# Nanobody substitutions against Pathogenicity locus

Target, Pathogenicity locus: MKRKIELKDLYSVGEATLRDFALLGIKTVSQLKKKNARSLYVKLSKIIGQKLDPCVEDVFSAAIAQARNPALPKEQRNWWYWSKIRKLRKF

Starting nanobody, numbered sequentially along the chain: QVQLVESGGGLVQAGGSLRLSCAVSGRTLSRYAVGWFRQAPGKEREFVATILWGDGKTLYADSVKGRFTISRDTAKNMVFLQMNSLKIEDTALYYCAVTFGDNLGSLTPEEAYLYWGQGTQVTVSS

Predicted structure:
Amino acid sequence: MKRKIELKDLYSVGEATLRDFALLGIKTVSQLKKKNARSLYVKLSKIIGQKLDPCVEDVFSAAIAQARNPALPKEQRNWWYWSKIRKLRKF
Amino acid sequence: QVQLVESGGGLVQAGGSLRLSCAVSGRTLSRYAVGWFRQAPGKEREFVATILWGDGKTLYADSVKGRFTISRDTAKNMVFLQMNSLKIEDTALYYCAVTFGDNLGSLTPEEAYLYWGQGTQVTVSS
Repeated sequence: MKRKIELKDLYSVGEATLRDFALLGIKTVSQLKKKNARSLYVKLSKIIGQKLDPCVEDVFSAAIAQARNPALPKEQRNWWYWSKIRKLRKF
Repeated sequence: QVQLVESGGGLVQAGGSLRLSCAVSGRTLSRYAVGWFRQAPGKEREFVATILWGDGKTLYADSVKGRFTISRDTAKNMVFLQMNSLKIEDTALYYCAVTFGDNLGSLTPEEAYLYWGQGTQVTVSS
């Protein structure tokens, strides 16, 4: 019997990120498919009551990309791939 | 801006021990990992060990497992690498590096690390 893919199975997602998802009400990979990384970052910042490290958004981007594409290229599963993209868009 | 300063390198005979220190400043580390990498002359920089700041979980390269211990002092914002049973092949420039994240399995490539120290030389002689 094959195990269903869970949030903990996503590359770049560790225990702190799983706690973030819990605070955001996200329990499944299916739920994550519908989300936007920047929106989650902003919402989480409000819940915690302080500005979060921008890399939190990059982990969310990696997780969402994996949720949407089970065949996501390995490079794009790394949160630092998304960090580079985010930093380029700042300029 | 994060600054990393390594210290504790030097010359040591094979079989000996040495302790490296890394002082990290300019940032709260709660969601970060601090790692050690090394680069021998003519070789690519390679992963040695990393520690998650929040819970202290560790990961080691197979080549140093059982001989090296990474640890942290959260009050002083310092990370240490205790190196025992040193071998000639441990000779290298040792770098301290910091990254964001808490998935140890994704933190072995040097590309994952955001900030780097200048390195401290460890030389193991026969």

All structures here are computed rather than measured, so every effect on binding is a prediction.

## R31K + S106F

Q: With R31K in CDR1 and S106F in CDR3, is predicted binding tightened or loosened?

A: Loosened, and the mutant cannot be placed reliably on the target. In the starting design, binder Arg31 touches target Ala16 and forms a salt bridge with Asp20, while binder Ser106 rests against target Tyr11. Lysine's shorter reach or phenylalanine's bulk could be responsible. The starting design remains the running best.

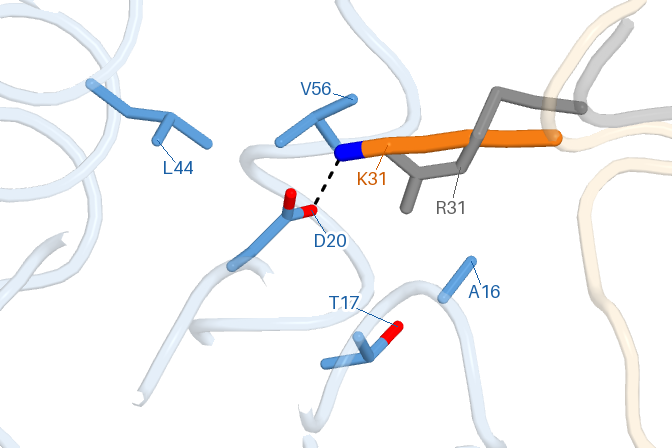
R31K near target Ala16, Asp20 and Val56, with the old side chain gray, the new one orange and target residues blue. The close-ups each come from a single predicted structure, whose polar contacts are dashed; only those that persist from model to model count as bonds in the text.

## R27Q

Q: Is the CDR1 mutant R27Q predicted to bind more tightly or more loosely than the running best?

A: Neither; it is expected to bind about as well. Binder Arg27 forms a salt bridge with Asp53, in a target loop, whereas neutral glutamine only grazes it. That charge pair seems dispensable. The substitution is not kept.

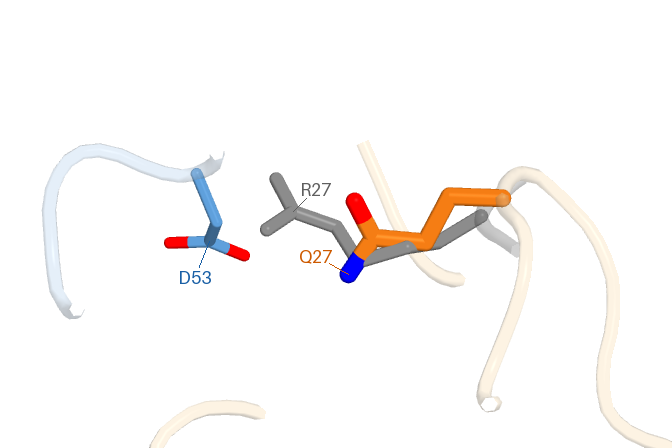
R27Q beside target Asp53.

## D102S + G105D

Q: Would D102S + G105D, both in CDR3, make a stronger or a weaker candidate?

A: Much stronger, the prediction says, and it becomes the running best. Binder Asp102 hydrogen-bonds to the target backbone from Gly14 to Thr17; the smaller serine lies against target Ser12 instead. Binder position 105 only brushes target Tyr11, before and after.

Elsewhere, binder Arg31 shifts from target Ala16 to Val56, and binder Ser106 from target Tyr11 to Trp80, which binder Pro109 also reaches. Binder Phe100 loses a backbone hydrogen bond to target Trp79. The loop may be settling into a better fit, though neither substitution can be credited alone.

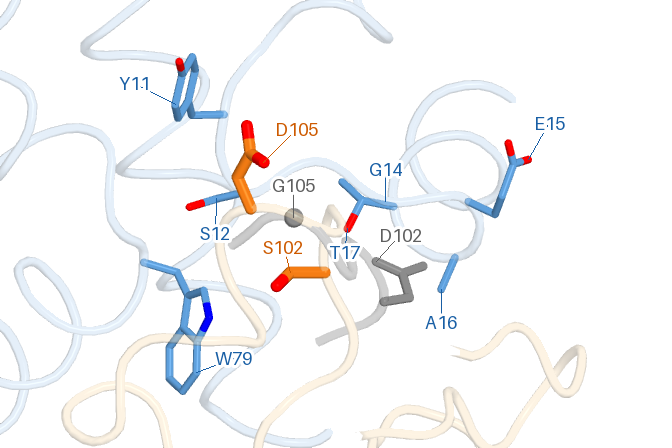
D102S + G105D with target Tyr11, Ser12, Gly14 to Thr17 and Trp79.

## E111F + L114M

Q: Is E111F + L114M, in CDR3, a gain-of-affinity change?

A: No, predicted affinity falls sharply, and the pair is dropped. Binder Phe111 hardly meets target Trp80, just like the glutamate it replaces. Binder Met114 keeps leucine's contact with target Trp79 and adds Cys55, while binder Pro109 leaves target Trp80. These small shifts do not explain so large a loss.

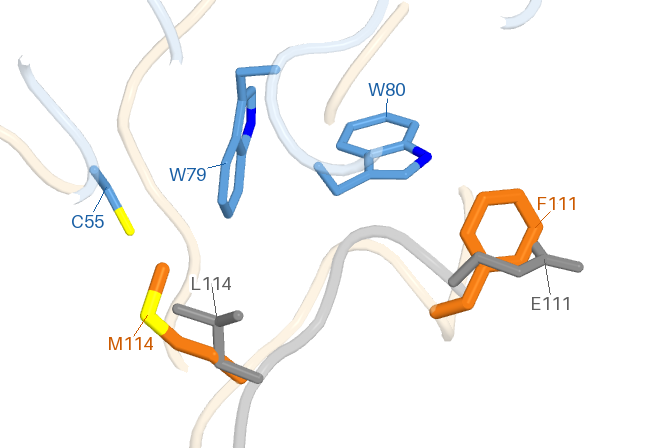
E111F + L114M near target Cys55, Trp79 and Trp80.

## R31S + F100S

Q: Do R31S in CDR1 and F100S in CDR3 tighten or loosen modelled binding?

A: They loosen it greatly, leaving no dependable binding orientation. Binder Arg31 pairs with target Asp20 and leans on Val56; binder Phe100 covers target Asp53, Cys55, Val56, Val59 and Trp79. Serines probably supply neither the long charged arm nor the nonpolar cover. Both are discarded.

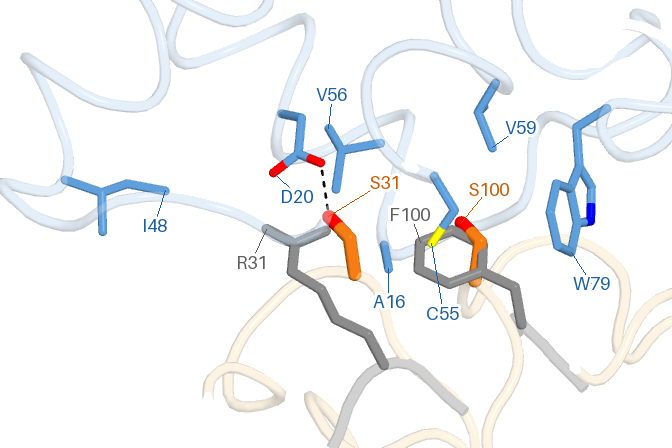
R31S + F100S with target Asp20, Cys55, Val56, Val59 and Trp79.

## R31Y + S102K

Q: How does R31Y + S102K, in CDR1 and CDR3, compare with the running best?

A: It is predicted to bind far more loosely, and its position on the target is uncertain. Tyrosine cannot reproduce the salt bridge from binder Arg31 to target Asp20, and lysine may be too long for the spot where binder Ser102 meets target Ser12. Neither is kept.

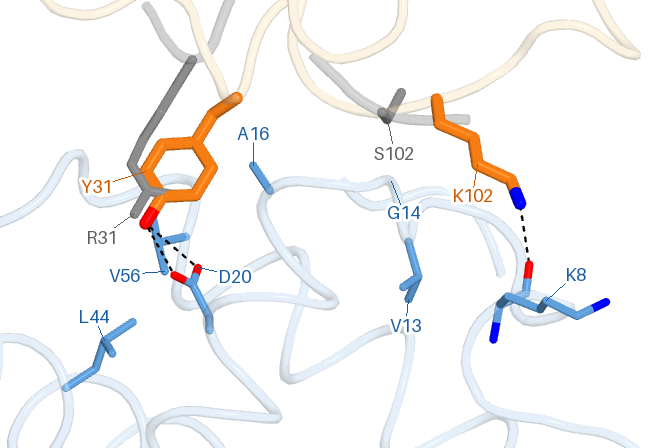
R31Y + S102K near target Val13, Gly14, Asp20 and Val56.

## F100M + S106A

Q: Is the CDR3 mutant F100M + S106A a stronger or a weaker candidate?

A: Stronger, by prediction, and both substitutions carry forward. Binder Met100 retains phenylalanine's contacts with target Cys55, Val56 and Trp79 but gives up Asp53 and Val59. Binder Ala106 touches target Tyr11 as well as the Trp80 that serine reached, and binder Leu114 gains target Cys55. Flexible methionine and small, nonpolar alanine plausibly suit these hydrophobic surfaces, though their separate contributions are unknown.

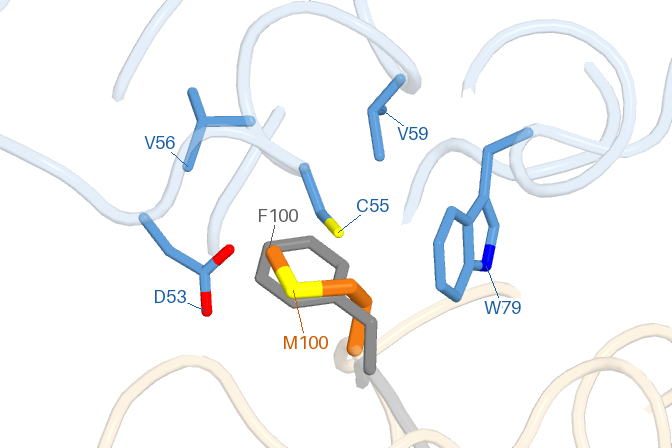
F100M with target Asp53, Cys55, Val56, Val59 and Trp79.

## S30G + L114R

Q: Does S30G + L114R, in CDR1 and CDR3, bring a gain in affinity?

A: No, it reduces predicted affinity and is set aside. Binder position 30 stays peripheral, with glycine skimming target Ala16 and Arg19. Binder Arg114 trades leucine's packing on target Cys55 and Trp79 for a salt bridge with Asp53. That may be a poor exchange, although glycine could also make CDR1 floppier.

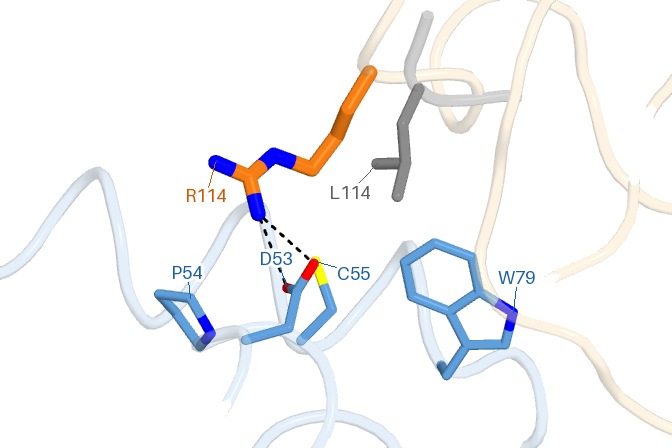
L114R near target Asp53, Cys55 and Trp79.

## L52R

Q: With L52R in CDR2, is binding tightened or loosened?

A: Tightened, according to the prediction, and this is the new running best. Binder Leu52 has no lasting contact with the target, while arginine just reaches target Gly14 and Glu15. So light a touch explains little, but a positive charge near acidic Glu15 may help.

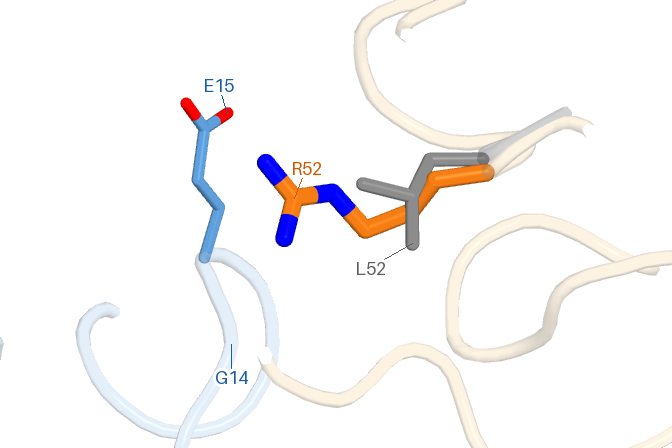
L52R beside target Gly14 and Glu15.

## G101D + L114Q

Q: Should the CDR3 mutant G101D + L114Q bind more tightly or more loosely than the running best?

A: Far more loosely, as modelled, so it is not kept. Binder Gly101 scarcely touches the target; aspartate sits against target Gly14 and Ala16 and hydrogen-bonds to the backbone of Glu15 and Ala16. Binder Gln114 still contacts target Cys55 and Trp79 and adds a hydrogen bond to Asp53. Binder Asn103 loses target Tyr11, though other contacts appear. The cost of stripping water from the new polar groups may outweigh their bonds.

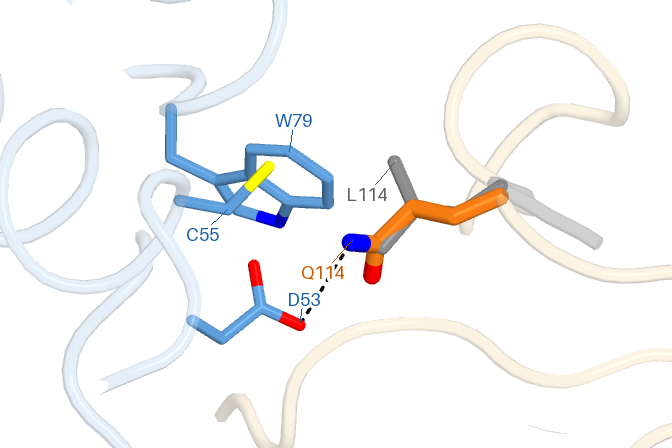
L114Q with target Asp53, Cys55 and Trp79.

## R27L + Y115Q

Q: Would R27L in CDR1 with Y115Q in CDR3 be a stronger or a weaker candidate?

A: Stronger in the prediction, and it takes over as the running best. Binder Arg27's salt bridge and binder Tyr115's hydrogen bond, both to target Asp53, disappear, and neither replacement holds a steady contact. The contacts do not explain the gain, but as with R27Q, the salt bridge looks expendable.

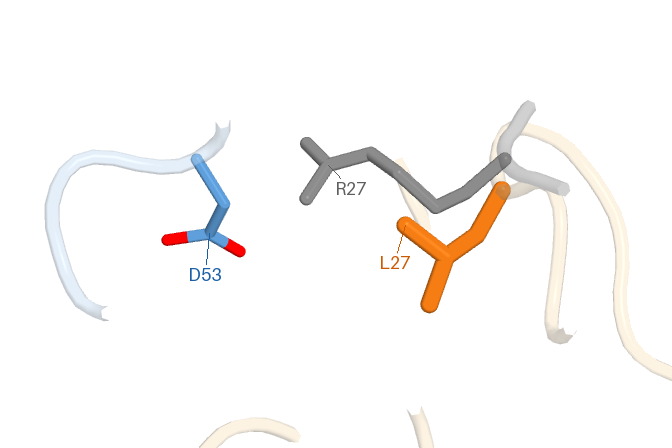
R27L near target Asp53.

## D55T + D105N

Q: Is D55T + D105N, in CDR2 and CDR3, a gain-of-affinity pair?

A: No, computed affinity drops, and both aspartates stay. Binder Thr55 still touches target Glu15 without aspartate's like charge, and binder Arg52 gains a salt bridge there. However, binder Asn105 lacks Asp105's backbone hydrogen bond to target Tyr11, binder Ala106 leaves Tyr11, and binder Ser102 loses its hydrogen bonds to target Ser12 and Trp79. Those CDR3 losses may outweigh both the charge relief and binder Asn103's new contacts with target Leu10 and Ser12.

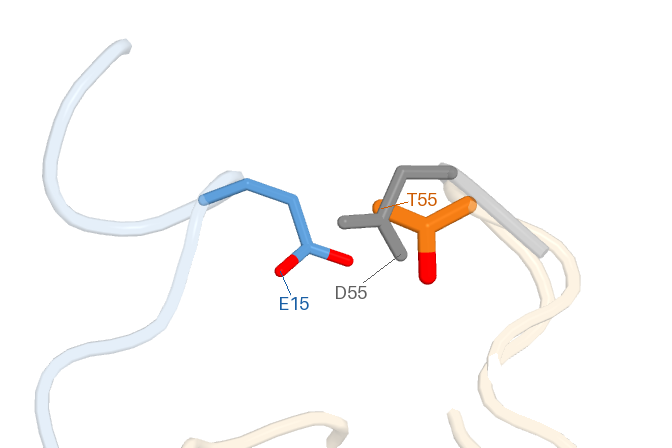
D55T beside target Glu15.

## S102D + L114Q

Q: With S102D + L114Q in CDR3, does predicted binding tighten or loosen?

A: It loosens markedly, and the running best stands. Binder Ser102 hydrogen-bonds to target Trp79 and the Ser12 backbone. Aspartate returns to the target's Gly14 to Thr17 stretch, and binder Asn103 loses its hold on target Tyr11 and Ser12. Binder Gln114 keeps target Cys55 and Trp79 but is more polar than leucine. Either a displaced loop or a poorer hydrophobic match could account for the loss.

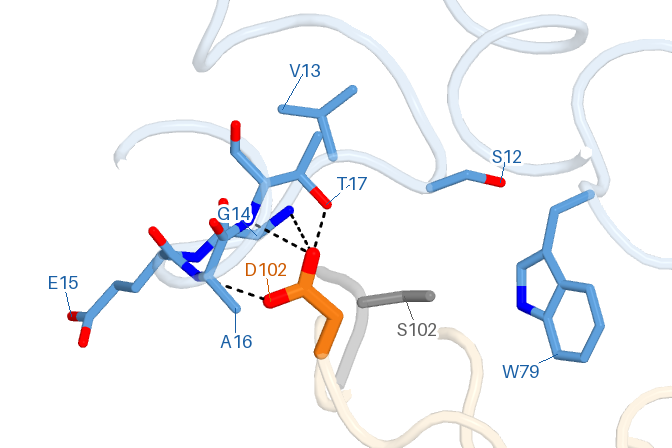
S102D with target Ser12 through Thr17 and Trp79.

## R31Y

Q: Does R31Y alone, in CDR1, bind more tightly or more loosely than the running best?

A: Much more loosely, by prediction, with no trustworthy placement; it is discarded. This mutant isolates binder Arg31, whose charged tip pairs with Asp20 on a target helix while its side chain also rests on target Val56. A rigid, neutral ring apparently cannot do both jobs.

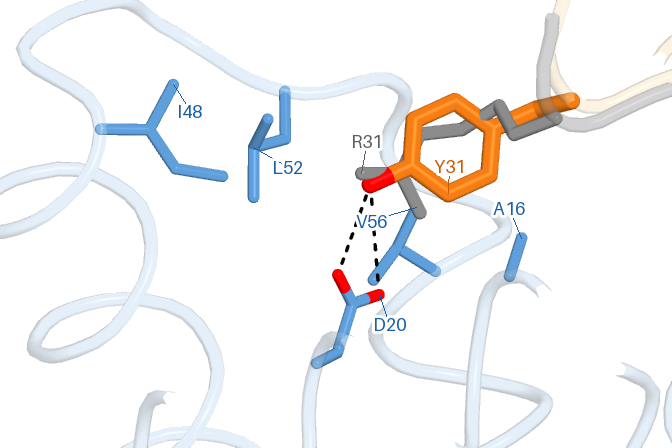
R31Y among target Ala16, Asp20, Ile48, Leu52 and Val56.

## R31K + Y32E

Q: Is the CDR1 mutant R31K + Y32E a stronger or a weaker candidate?

A: Far weaker in the model, which finds no convincing complex, so neither substitution is kept. Glutamate replaces binder Tyr32, a hydrogen-bond partner of target Asp53, with a charge likely to repel it. Lysine preserves binder Arg31's charge but may not match its geometry against target Asp20. Lysine is not tested alone, so the blame cannot be divided.

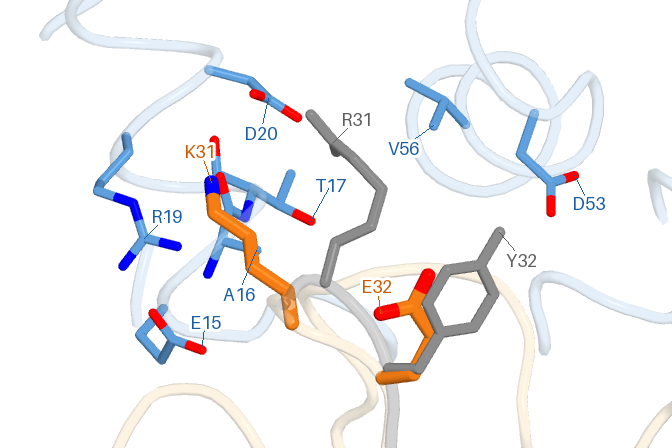
R31K + Y32E laid onto the earlier design's pose, near target Asp20, Asp53 and Val56.

## M100I + P109W

Q: Does M100I + P109W, in CDR3, improve affinity?

A: No, predicted affinity declines, and the pair is dropped. Branched binder Ile100 keeps target Cys55 and Trp79 but misses Val56, which methionine reaches. Binder Trp109 keeps proline's contact with target Trp80 and adds a hydrogen bond to Tyr11. Binder Asp105 rearranges against target Tyr11, and binder Ser102 loses its hydrogen bonds to target Ser12 and Trp79. A reshaped loop may be the cost.

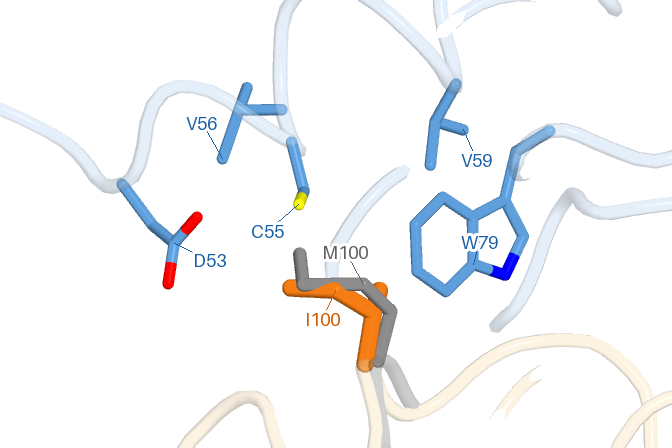
M100I with target Cys55, Val56, Val59 and Trp79.

## G54Y + L114W

Q: With G54Y in CDR2 and L114W in CDR3, is modelled binding tightened or loosened?

A: Greatly loosened, so the running best is unchanged. Binder Tyr54 presses on target Glu15, which glycine only grazes, and binder Trp114 spreads beyond target Cys55 and Trp79 onto Asp53. Other packing appears, but binder Tyr32 loses its hydrogen bond to target Asp53, and binder Asp55 leaves target Glu15. The large rings may be crowding their neighbours.

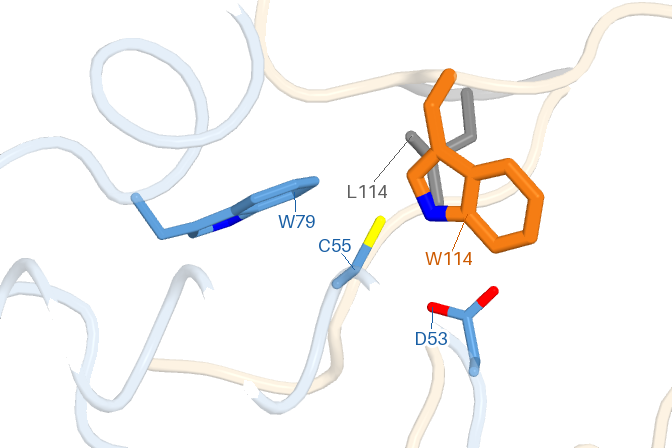
L114W near target Asp53, Cys55 and Trp79.

## S102R

Q: Is the CDR3 mutant S102R expected to bind more tightly or more loosely than the running best?

A: Far more loosely, with no reliable docked arrangement, and it is not kept. Binder Ser102 nestles against target Ser12, hydrogen-bonding to its backbone and to Trp79. Arginine is probably too large for that space, and here no second substitution shares responsibility.

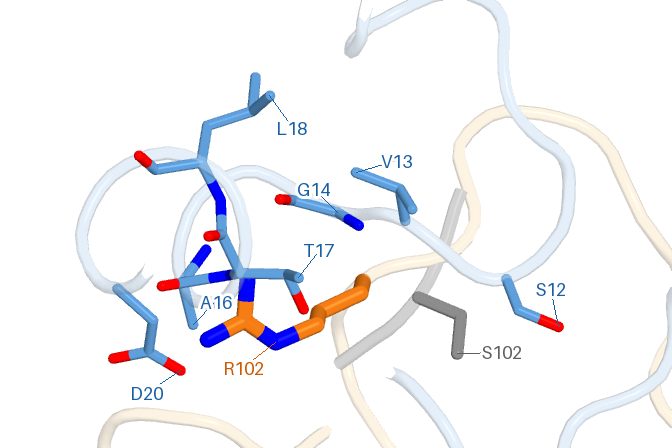
S102R laid onto the earlier design's pose, near target Ser12, Val13, Gly14 and Thr17.

## S30E + S102N

Q: Would S30E in CDR1 with S102N in CDR3 be a stronger or a weaker candidate?

A: Much weaker, the prediction indicates, and it is discarded. Binder Glu30 forms a salt bridge with target Arg19, which serine hardly touches. Binder Asn102 keeps serine's contacts with target Ser12 but not the hydrogen bond to Trp79. Binder Asp105 also loses its bond to target Tyr11, and binder Ala106 leaves target Trp80. Even modest growth at position 102 may unsettle the loop, though S30E could contribute.

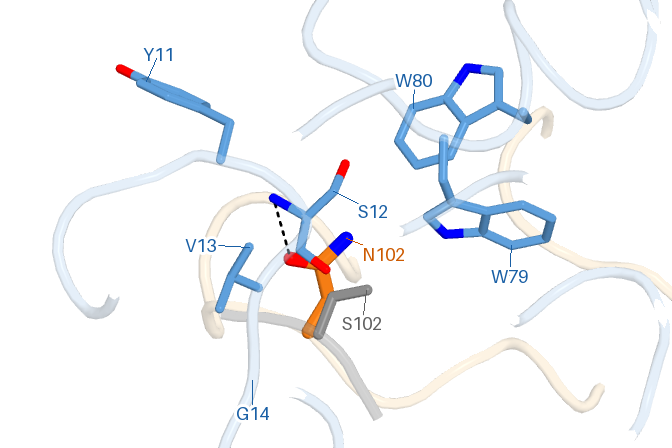
S102N with target Tyr11, Ser12, Trp79 and Trp80.

## The best design overall

The best design carries R27L + L52R + F100M + D102S + G105D + S106A + Y115Q. It has a confidently modelled interface and is predicted to bind far better than the starting nanobody.

Final sequence: QVQLVESGGGLVQAGGSLRLSCAVSGLTLSRYAVGWFRQAPGKEREFVATIRWGDGKTLYADSVKGRFTISRDTAKNMVFLQMNSLKIEDTALYYCAVTMGSNLDALTPEEAYLQWGQGTQVTVSS

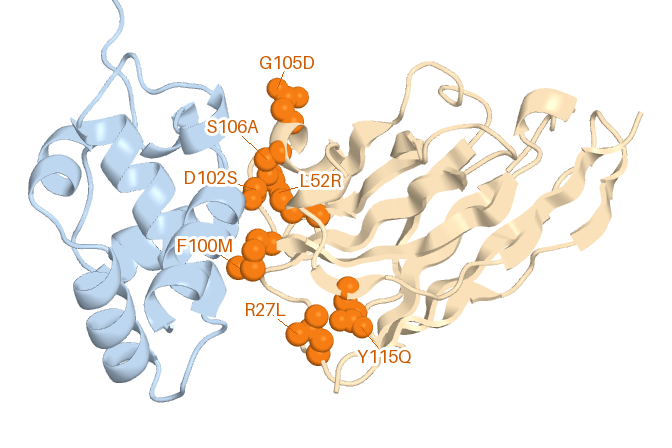
The whole final complex, with the target pale blue, the binder pale orange and side chains that differ from the start as orange spheres.

## What this target wants from a binder

In CDR1, the predictions favor arginine at binder position 31, spanning target Asp20 and Val56; every mutant replacing it loses a reliable placement. Binder Tyr32 supplies a hydrogen bond to target Asp53, whereas salt bridges to that residue show no benefit. In CDR2, they favor arginine at binder position 52, near target Glu15.

In CDR3, they favor moderate-sized nonpolar side chains, binder Met100 and Leu114, over the target's helical Cys55, Val56 and Trp79 patch. Every mutant replacing Leu114 fares worse, though always with a second substitution. Binder position 102 seems to need a small hydrogen-bonding residue, with serine linking target Ser12 and Trp79. Binder Asn103, Asp105 and Ala106 hold the target's Tyr11 loop, while binder Ala106, Pro109 and Ala112 meet target Trp80.

The predictions argue against enlarging binder position 102, putting polar or bulky groups at 114, and adding salt bridges or aromatic rings at the expense of the existing fit. Several mutants gain contacts and are still predicted to bind less well.